Mutating a minibinder against ribosomal protein uL24

The target is large ribosomal subunit protein uL24, from unclassified Armatimonadota.

Target sequence: MALNVKKGDMVVVLSGKDKGARGKVIRTSPSEGTVIVDGVNIVTRHQRPRRSTRATPQTQTGRIQKPAPLAVSKVMLICPRCDKPSRVGHTVAENGKRVRLCKRCGELIDAV

Starting binder: SRFERYFYRVMADPGLSDREAKRRLKRFVKRHGLFSQAERIFYELQDRVADMMENGDIDEDEFIRRRIVAGDVYIAVLREMQ

Structure prediction before any mutation:
């Protein structure tokens, strides 16, 4: 797995216009090395009404704000146990599954 | 590791922009056949950079700079592996 950050993790942004912001990871893209974080890296894009189905003739047109992909190196996981930006390790849980470990506090990050 | 020491030397060189540093680091990965090990090397490097900040060897701004440069190199490596 190319990323130590998963969907549902809380992260803090380390640089850019959103430096210091915290948000939940909505999606990861391991092949690109990016993540999408809720409320972070918001961009405006125009919806193209020409592609809408005819079943929705009142389709709202205009600007859509949505989070854009952010390089994983620009975020750092916030450990749910110690609530601090933390490095991620790995170990094998009692059920034999590989799980993430917080290197700051030593507690497991993943539910088993 | 040899890459890790090269990374430190490149990042400490005041005559290199971040763009030039990235180019040299990418070339090192290619020259030494490190593509198959890139994920492990990248995460180990990020741990070491964090250790340097915690030990007071670099400040927070330099920690962030090095983390981002290393991440950009890793992303470039992923793109080449396809």
């Amino acid at each position: 797995m190319a990323l130590n950050v998963k969907k549902g993790d809380m992260v803090v942004v380390l640089s850019g216009k959103d430096k210091g912001a915290r948000g939940k990871v909505i999606r990861t893209s391991p092949s690109e090395g990016t993540v999408i974080v809720d409320g972070v890296n918001i961009v405006t894009r125009h919806q193209r009404p020409r592609r809408s189905t005819r079943a929705t003739p009142q389709t709202q047109t205009g600007r859509i704000q949505k989070p854009a992909p952010l390089a994983v190196s620009k975020v750092m996981l916030i450990c749910p146990r110690c609530d601090k930006p933390s490095r991620v390790g790995h170990t094998v849980a009692e059920n034999g599954k590989r799980v993430r470990l917080c290197k700051r506090c030593g507690e497991l990050i993943d539910a088993v | 590791s040899r890459f890790e020491r090269y990374f430190y030397r490149v990042m400490a060189d005041p005559g290199l922009s971040d763009r030039e540093a990235k180019r040299r680091l990418k070339r090192f990965v290619k020259r030494h056949g490190l593509f198959s090990q890139a994920e492990r090397i990248f995460y180990e490097l990020q741990d070491r950079v964090a250790d340097m900040m915690e030990n007071g060897d670099i400040d927070e701004d330099e920690f962030i700079r090095r983390r981002i440069v290393a991440g950009d190199v890793y992303i470039a490596v992923l793109r080449e592996m396809q």

Every structure here is modelled, and every effect on binding is predicted from those models rather than measured.

1. Does mutating the binder's glutamate 39 to aspartate and isoleucine 64 to valine raise, lower or preserve binding? Result: it is predicted to preserve it. On helix 3, Glu39 rests against target Met1 and Ala2 and hydrogen-bonds to the Ala2 backbone, whereas the shorter aspartate only grazes Ala2. On helix 4, valine meets target Leu14 more fully than isoleucine does. Loss and gain may offset each other. The starting binder remains the working design.

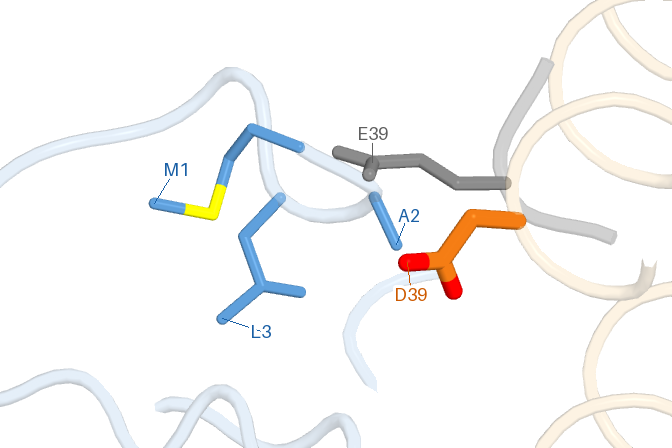
Glutamate 39 (gray) to aspartate (orange), with target Met1, Ala2 and Leu3 (blue). In every panel, a dashed line is a polar contact in that particular model; the discussion ignores those that don't recur across predictions.

2. Could mutating aspartate 51 to asparagine and glutamate 54 to isoleucine weaken the interaction? Result: yes, predicted binding falls sharply. Both helix 3 acids form salt bridges with target Arg87, and without them the binder cannot be placed reliably. Lost negative charge is a likely cause, though neither mutation can be blamed individually. The acids stay.

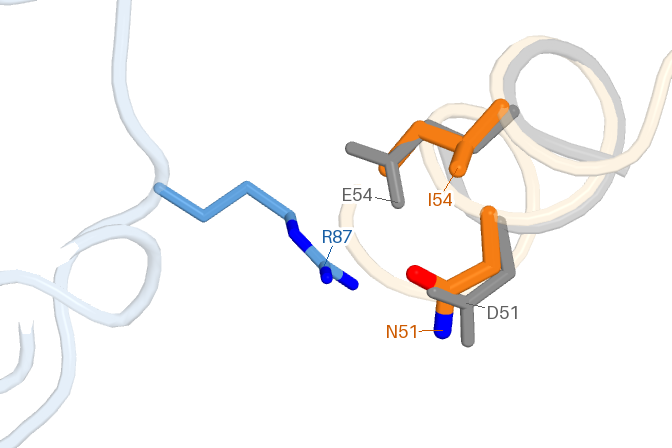
Aspartate 51 to asparagine and glutamate 54 to isoleucine, overlaid on the earlier pose beside target Arg87.

3. Does mutating glutamate 39 to tyrosine leave binding unchanged? Result: yes, essentially unchanged in the model. Tyrosine reproduces glutamate's packing against target Met1 and Ala2 and its hydrogen bond to the Ala2 backbone, suggesting that these contacts need no charge. The working design keeps glutamate.

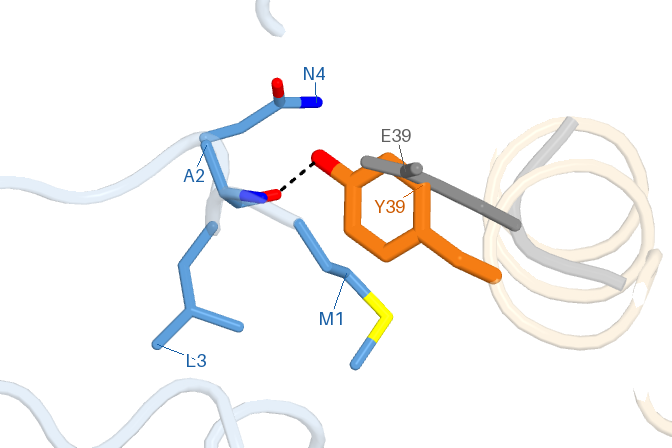
Glutamate 39 to tyrosine, with target Met1 through Asn4.

4. Does mutating tyrosine 74 to arginine improve binding, or is it a liability? Result: it is predicted to be a severe liability. Tyr74, on helix 4, only brushes target Ala2, yet arginine leaves the binding arrangement uncertain. So faint a contact cannot explain the loss; perhaps the ring supports the binder's own fold. Tyrosine stays.

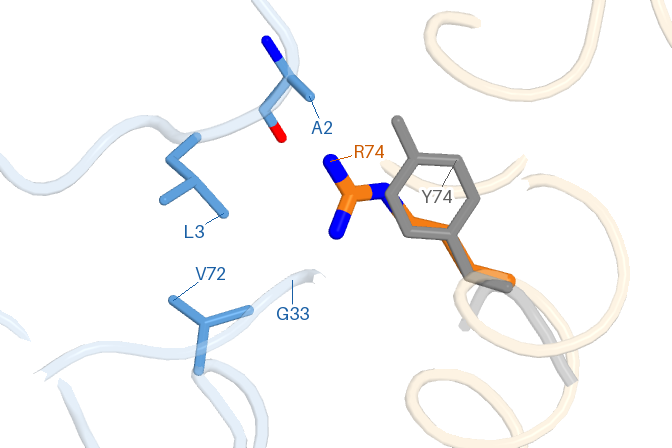
Tyrosine 74 to arginine, overlaid on the earlier pose near target Ala2, Leu3, Gly33 and Val72.

5. Does mutating aspartate 61 to glutamate raise, lower or preserve binding? Result: it should preserve it, by the model's estimate. Asp61, on helix 4, lightly touches target Lys19, while the longer glutamate finds no lasting partner. There seems to be little to lose here, and aspartate is retained.

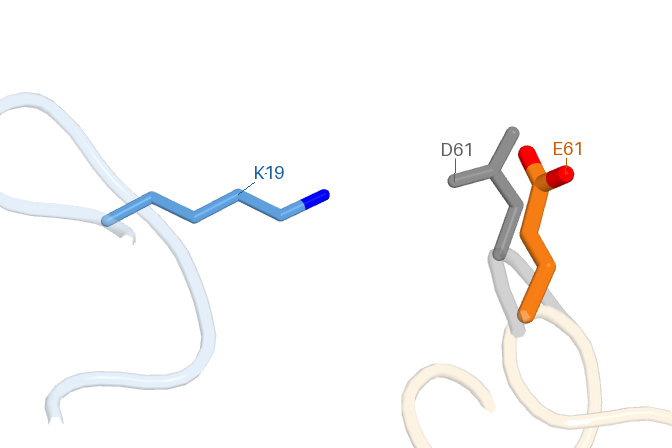
Aspartate 61 to glutamate, with target Lys19.

6. Could mutating leucine 78 to tyrosine weaken the interaction? Result: yes, it is expected to weaken it. Leu78, on helix 4, skims the target from Pro30 to Gly33. With tyrosine, the model settles on no trustworthy placement, so a bulky ring with a polar tip may fit poorly. The mutation is dropped.

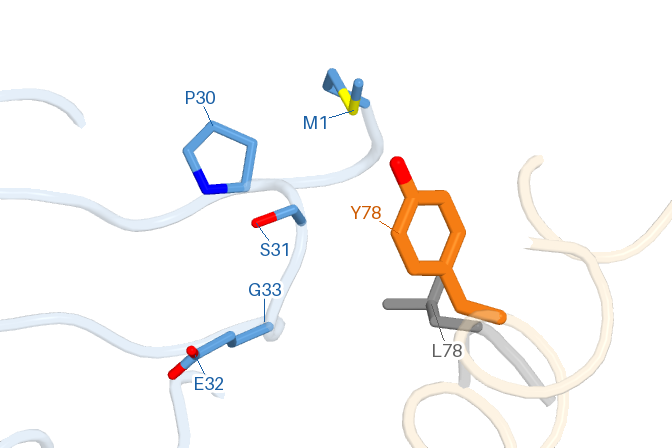
Leucine 78 to tyrosine, with target Met1 and Pro30 through Gly33.

7. Does mutating leucine 78 to serine leave binding unchanged? Result: no, predicted binding goes down. Leucine's light contacts again give way to an uncertain placement. Since a larger and a smaller residue both fare worse, leucine's moderate size and nonpolar surface probably matter. It stays.

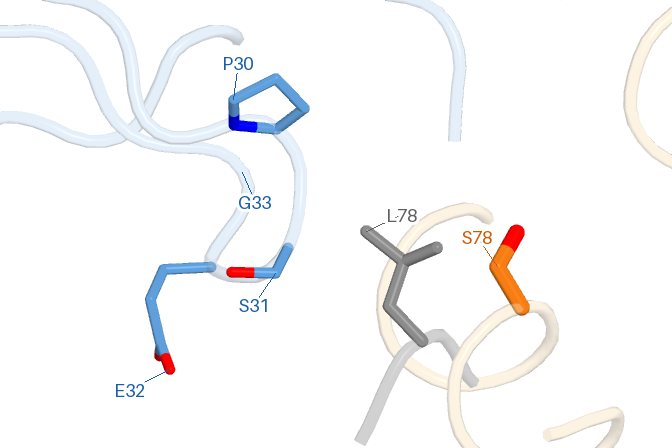
Leucine 78 to serine, with target Pro30 through Gly33.

8. Does mutating alanine 50 to methionine together with arginine 67 to tyrosine improve binding, or is it a liability? Result: it improves predicted binding. On helix 3, methionine keeps alanine's contact with target Arg87 and also reaches Met76. On helix 4, tyrosine gives up arginine's hydrogen bonds to the target backbone at Ser73 and Val75, but stays against Leu14 and adds Met76. Elsewhere, binder Glu39 and Glu54 gain salt bridges to target Arg98 and Arg104 respectively, and binder Asp72 hydrogen-bonds to target Ser73. Covering the nonpolar patch plausibly helps, though this step cannot separate the mutations. Both enter the working design.

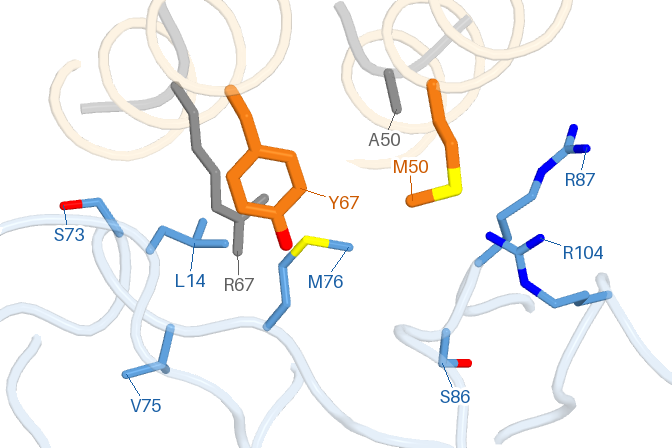
Alanine 50 to methionine and arginine 67 to tyrosine, with target residues including Leu14, Ser73, Met76 and Arg87.

9. Does mutating isoleucine 75 to leucine raise, lower or preserve binding? Result: it greatly lowers predicted binding. Ile75, on helix 4, lies against target Gly33 and Val72, while the leucine variant has no dependable placement. The side chains differ only in branching, so shape may matter in this particular design, but the contacts do not explain so large a drop. Isoleucine stays.

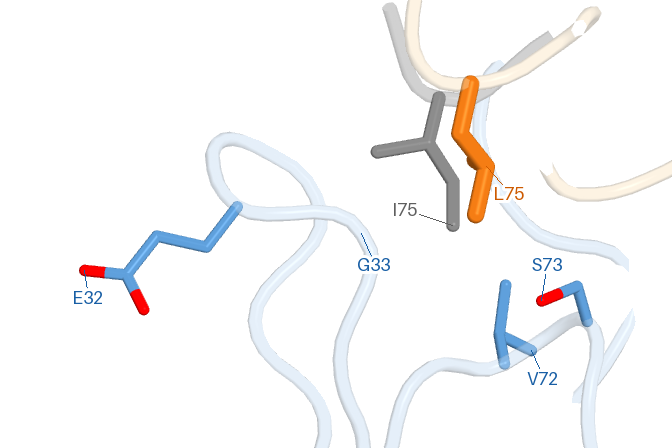
Isoleucine 75 to leucine, with target Glu32, Gly33, Val72 and Ser73.

10. Could mutating tyrosine 43 to aspartate weaken the interaction? Result: unlikely; it is predicted to strengthen it. Tyr43, on helix 3, leans on target Asn4 and His90 and hydrogen-bonds to the Asn4 backbone. Aspartate instead forms salt bridges with target Arg87 and Lys103, plus a backbone hydrogen bond with Arg87. Binder Gln46 also gains a hydrogen bond to that arginine, while binder Asp51 and Glu54 lose their bridges to it. An acid at 43 appears well placed for this basic patch, and it is carried forward.

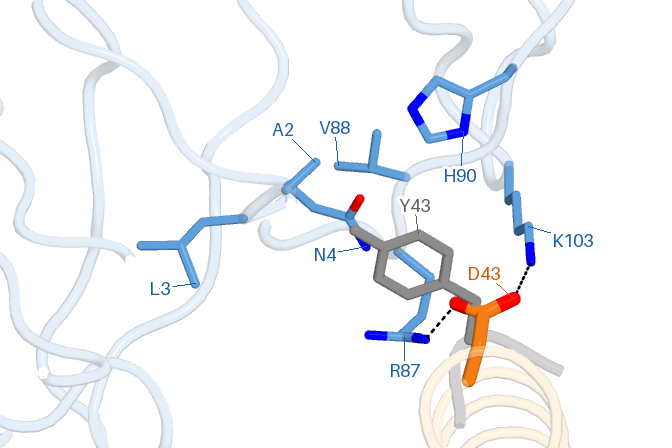
Tyrosine 43 to aspartate, with target residues including Asn4, Arg87, His90 and Lys103.

11. Does mutating isoleucine 64 to threonine leave binding unchanged? Result: no, modelled binding goes up. Isoleucine only grazes target Leu14 and Lys19, whereas threonine settles against Leu14. Binder Asp61 gains a salt bridge to target Lys19, although binder Phe63 loses its packing against target Met76. A small, polar side chain may suit this border between nonpolar and charged surface. Thr64 joins the working design.

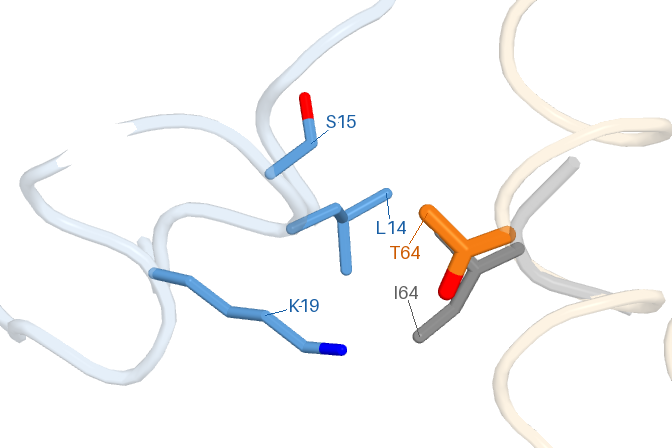
Isoleucine 64 to threonine, with target Leu14, Ser15 and Lys19.

12. Does mutating methionine 52 to glutamate improve binding, or is it a liability? Result: it improves computed binding. Neither residue at this helix 3 position holds a contact with the target, so contacts do not explain the gain. Longer-range attraction to the target's basic surface is one possibility. Glu52 is kept.

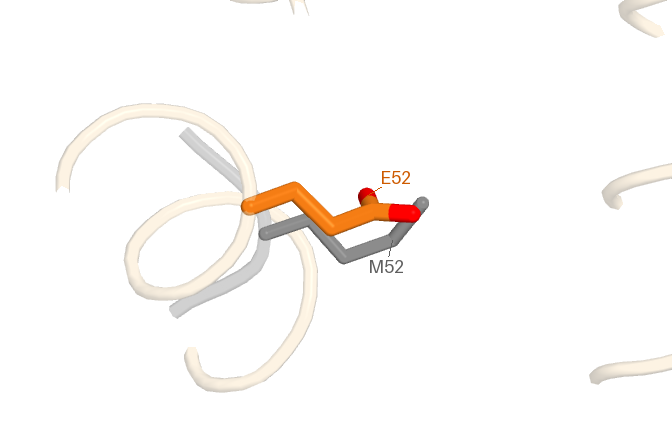
Methionine 52 to glutamate, with no target residue near enough to draw.

13. Does mutating arginine 79 to glutamine raise, lower or preserve binding? Result: it is expected to preserve it. Arg79, on helix 4, lies against target Met1 and Glu32, forms a salt bridge with Glu32 and hydrogen-bonds to the Ser31 backbone. Glutamine loses the packing and the bridge but bonds to the backbone of both Ser31 and Glu32, which may compensate. Arginine remains.

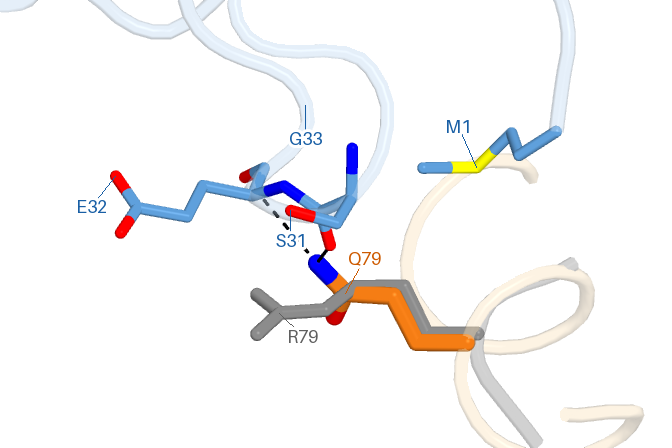
Arginine 79 to glutamine, with target Met1, Ser31, Glu32 and Gly33.

14. Could mutating methionine 50 to glutamine weaken the interaction? Result: yes, the model expects it to. Methionine sits against target Met76, while glutamine, similar in length but polar, only brushes Met76, Pro85, Arg87 and Arg104. Binder Leu78 also loses its packing against target Met1. This step isolates position 50 and suggests that its nonpolar contact matters. Methionine stays.

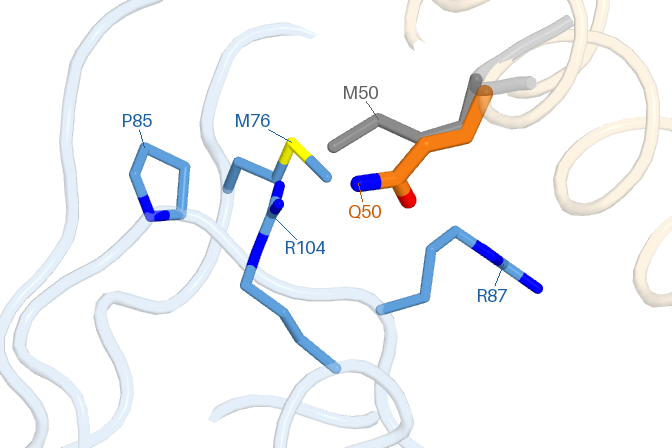
Methionine 50 to glutamine, with target Met76, Pro85, Arg87 and Arg104.

15. In the present working design, does mutating isoleucine 75 to leucine leave binding unchanged? Result: yes, predicted binding is about the same. Isoleucine now contacts target Val72 and Ser73, and leucine keeps only Val72. Binder Ile68 gains contact with target Leu14, while binder Arg79 loses its bridge to target Glu32. The contrast with step 9 suggests that the intervening mutations make the interface more tolerant. Isoleucine is retained.

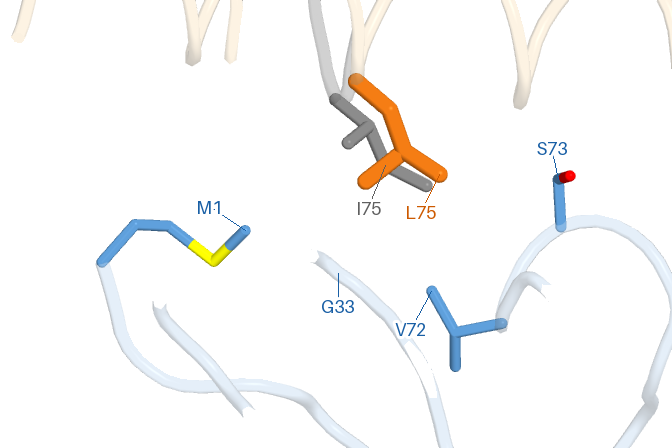
Isoleucine 75 to leucine, with target Met1, Gly33, Val72 and Ser73.

16. Does mutating glutamine 82 to methionine improve binding, or is it a liability? Result: neither; it is predicted to be neutral. In the loop at the binder's end, glutamine skims target Met1, Pro30 and Ser31, and methionine skims only Ser31. The position seems peripheral, and the working design is unchanged.

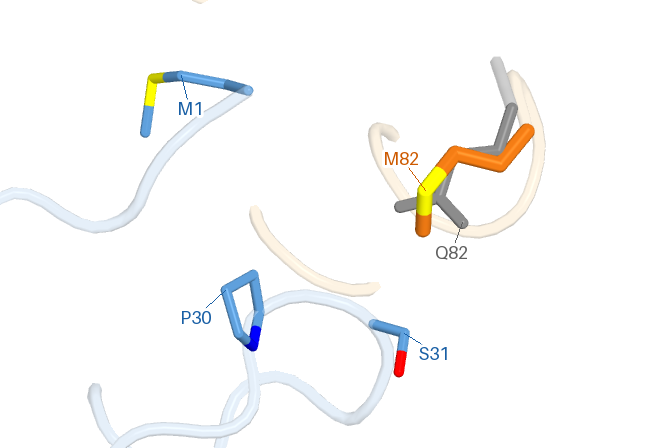
Glutamine 82 to methionine, with target Met1, Pro30 and Ser31.

17. Does mutating threonine 64 to tyrosine raise, lower or preserve binding? Result: it lowers predicted binding steeply. Tyrosine keeps the contact with target Leu14 and adds Lys19, but binder Ile68 loses its packing against target Lys74. The large ring may prop helix 4 out of position despite touching more of the target itself. Threonine stays.

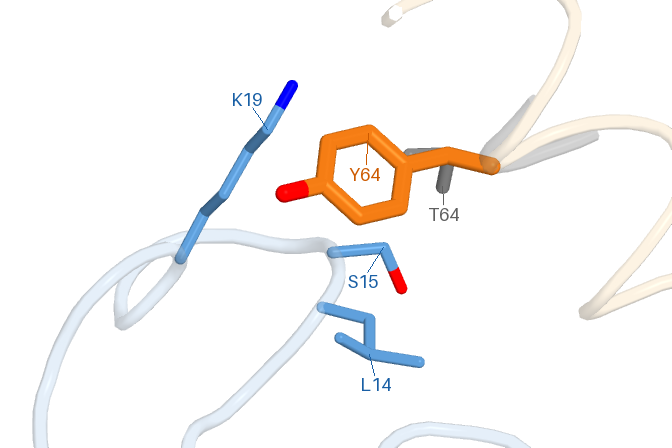
Threonine 64 to tyrosine, with target Leu14, Ser15 and Lys19.

The best design overall is the working design from step 12, carrying Asp43, Met50, Glu52, Thr64 and Tyr67. It is predicted to bind far better than the start, and its interface is modelled with confidence.

Final binder: SRFERYFYRVMADPGLSDREAKRRLKRFVKRHGLFSQAERIFDELQDRVMDEMENGDIDEDEFTRRYIVAGDVYIAVLREMQ

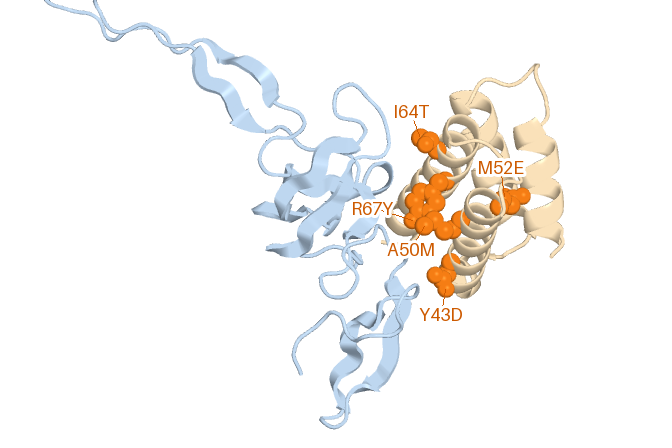
The final complex, with the target pale blue, the binder pale orange and the side chains that differ from the start as orange spheres.

What, then, does this target want from a binder? Along helix 3, the predictions favor acids facing its basic patch: binder Asp43 and Asp47 pair with target Arg87 and Lys103, and binder Glu54 with target Arg104. They also favor glutamate at 52, without any direct contact. Over target Leu14 and Met76, they favor nonpolar and aromatic surface, supplied by binder Met50, Phe63 and Tyr67, with a small residue such as threonine at 64. Elsewhere on helix 4, Asp61 pairs with target Lys19, while binder Ile68, Asp72 and Ile75 meet the target's Val72 to Lys74 helix.

The predictions argue against neutralizing 51 and 54 together in the starting binder, and against glutamine at 50, tyrosine at 64, arginine at 74, and tyrosine or serine at 78. Isoleucine is the safer choice at 75, where tolerance depends on the rest of the design. The substitutions tried at 39, 61, 79 and 82 make little predicted difference.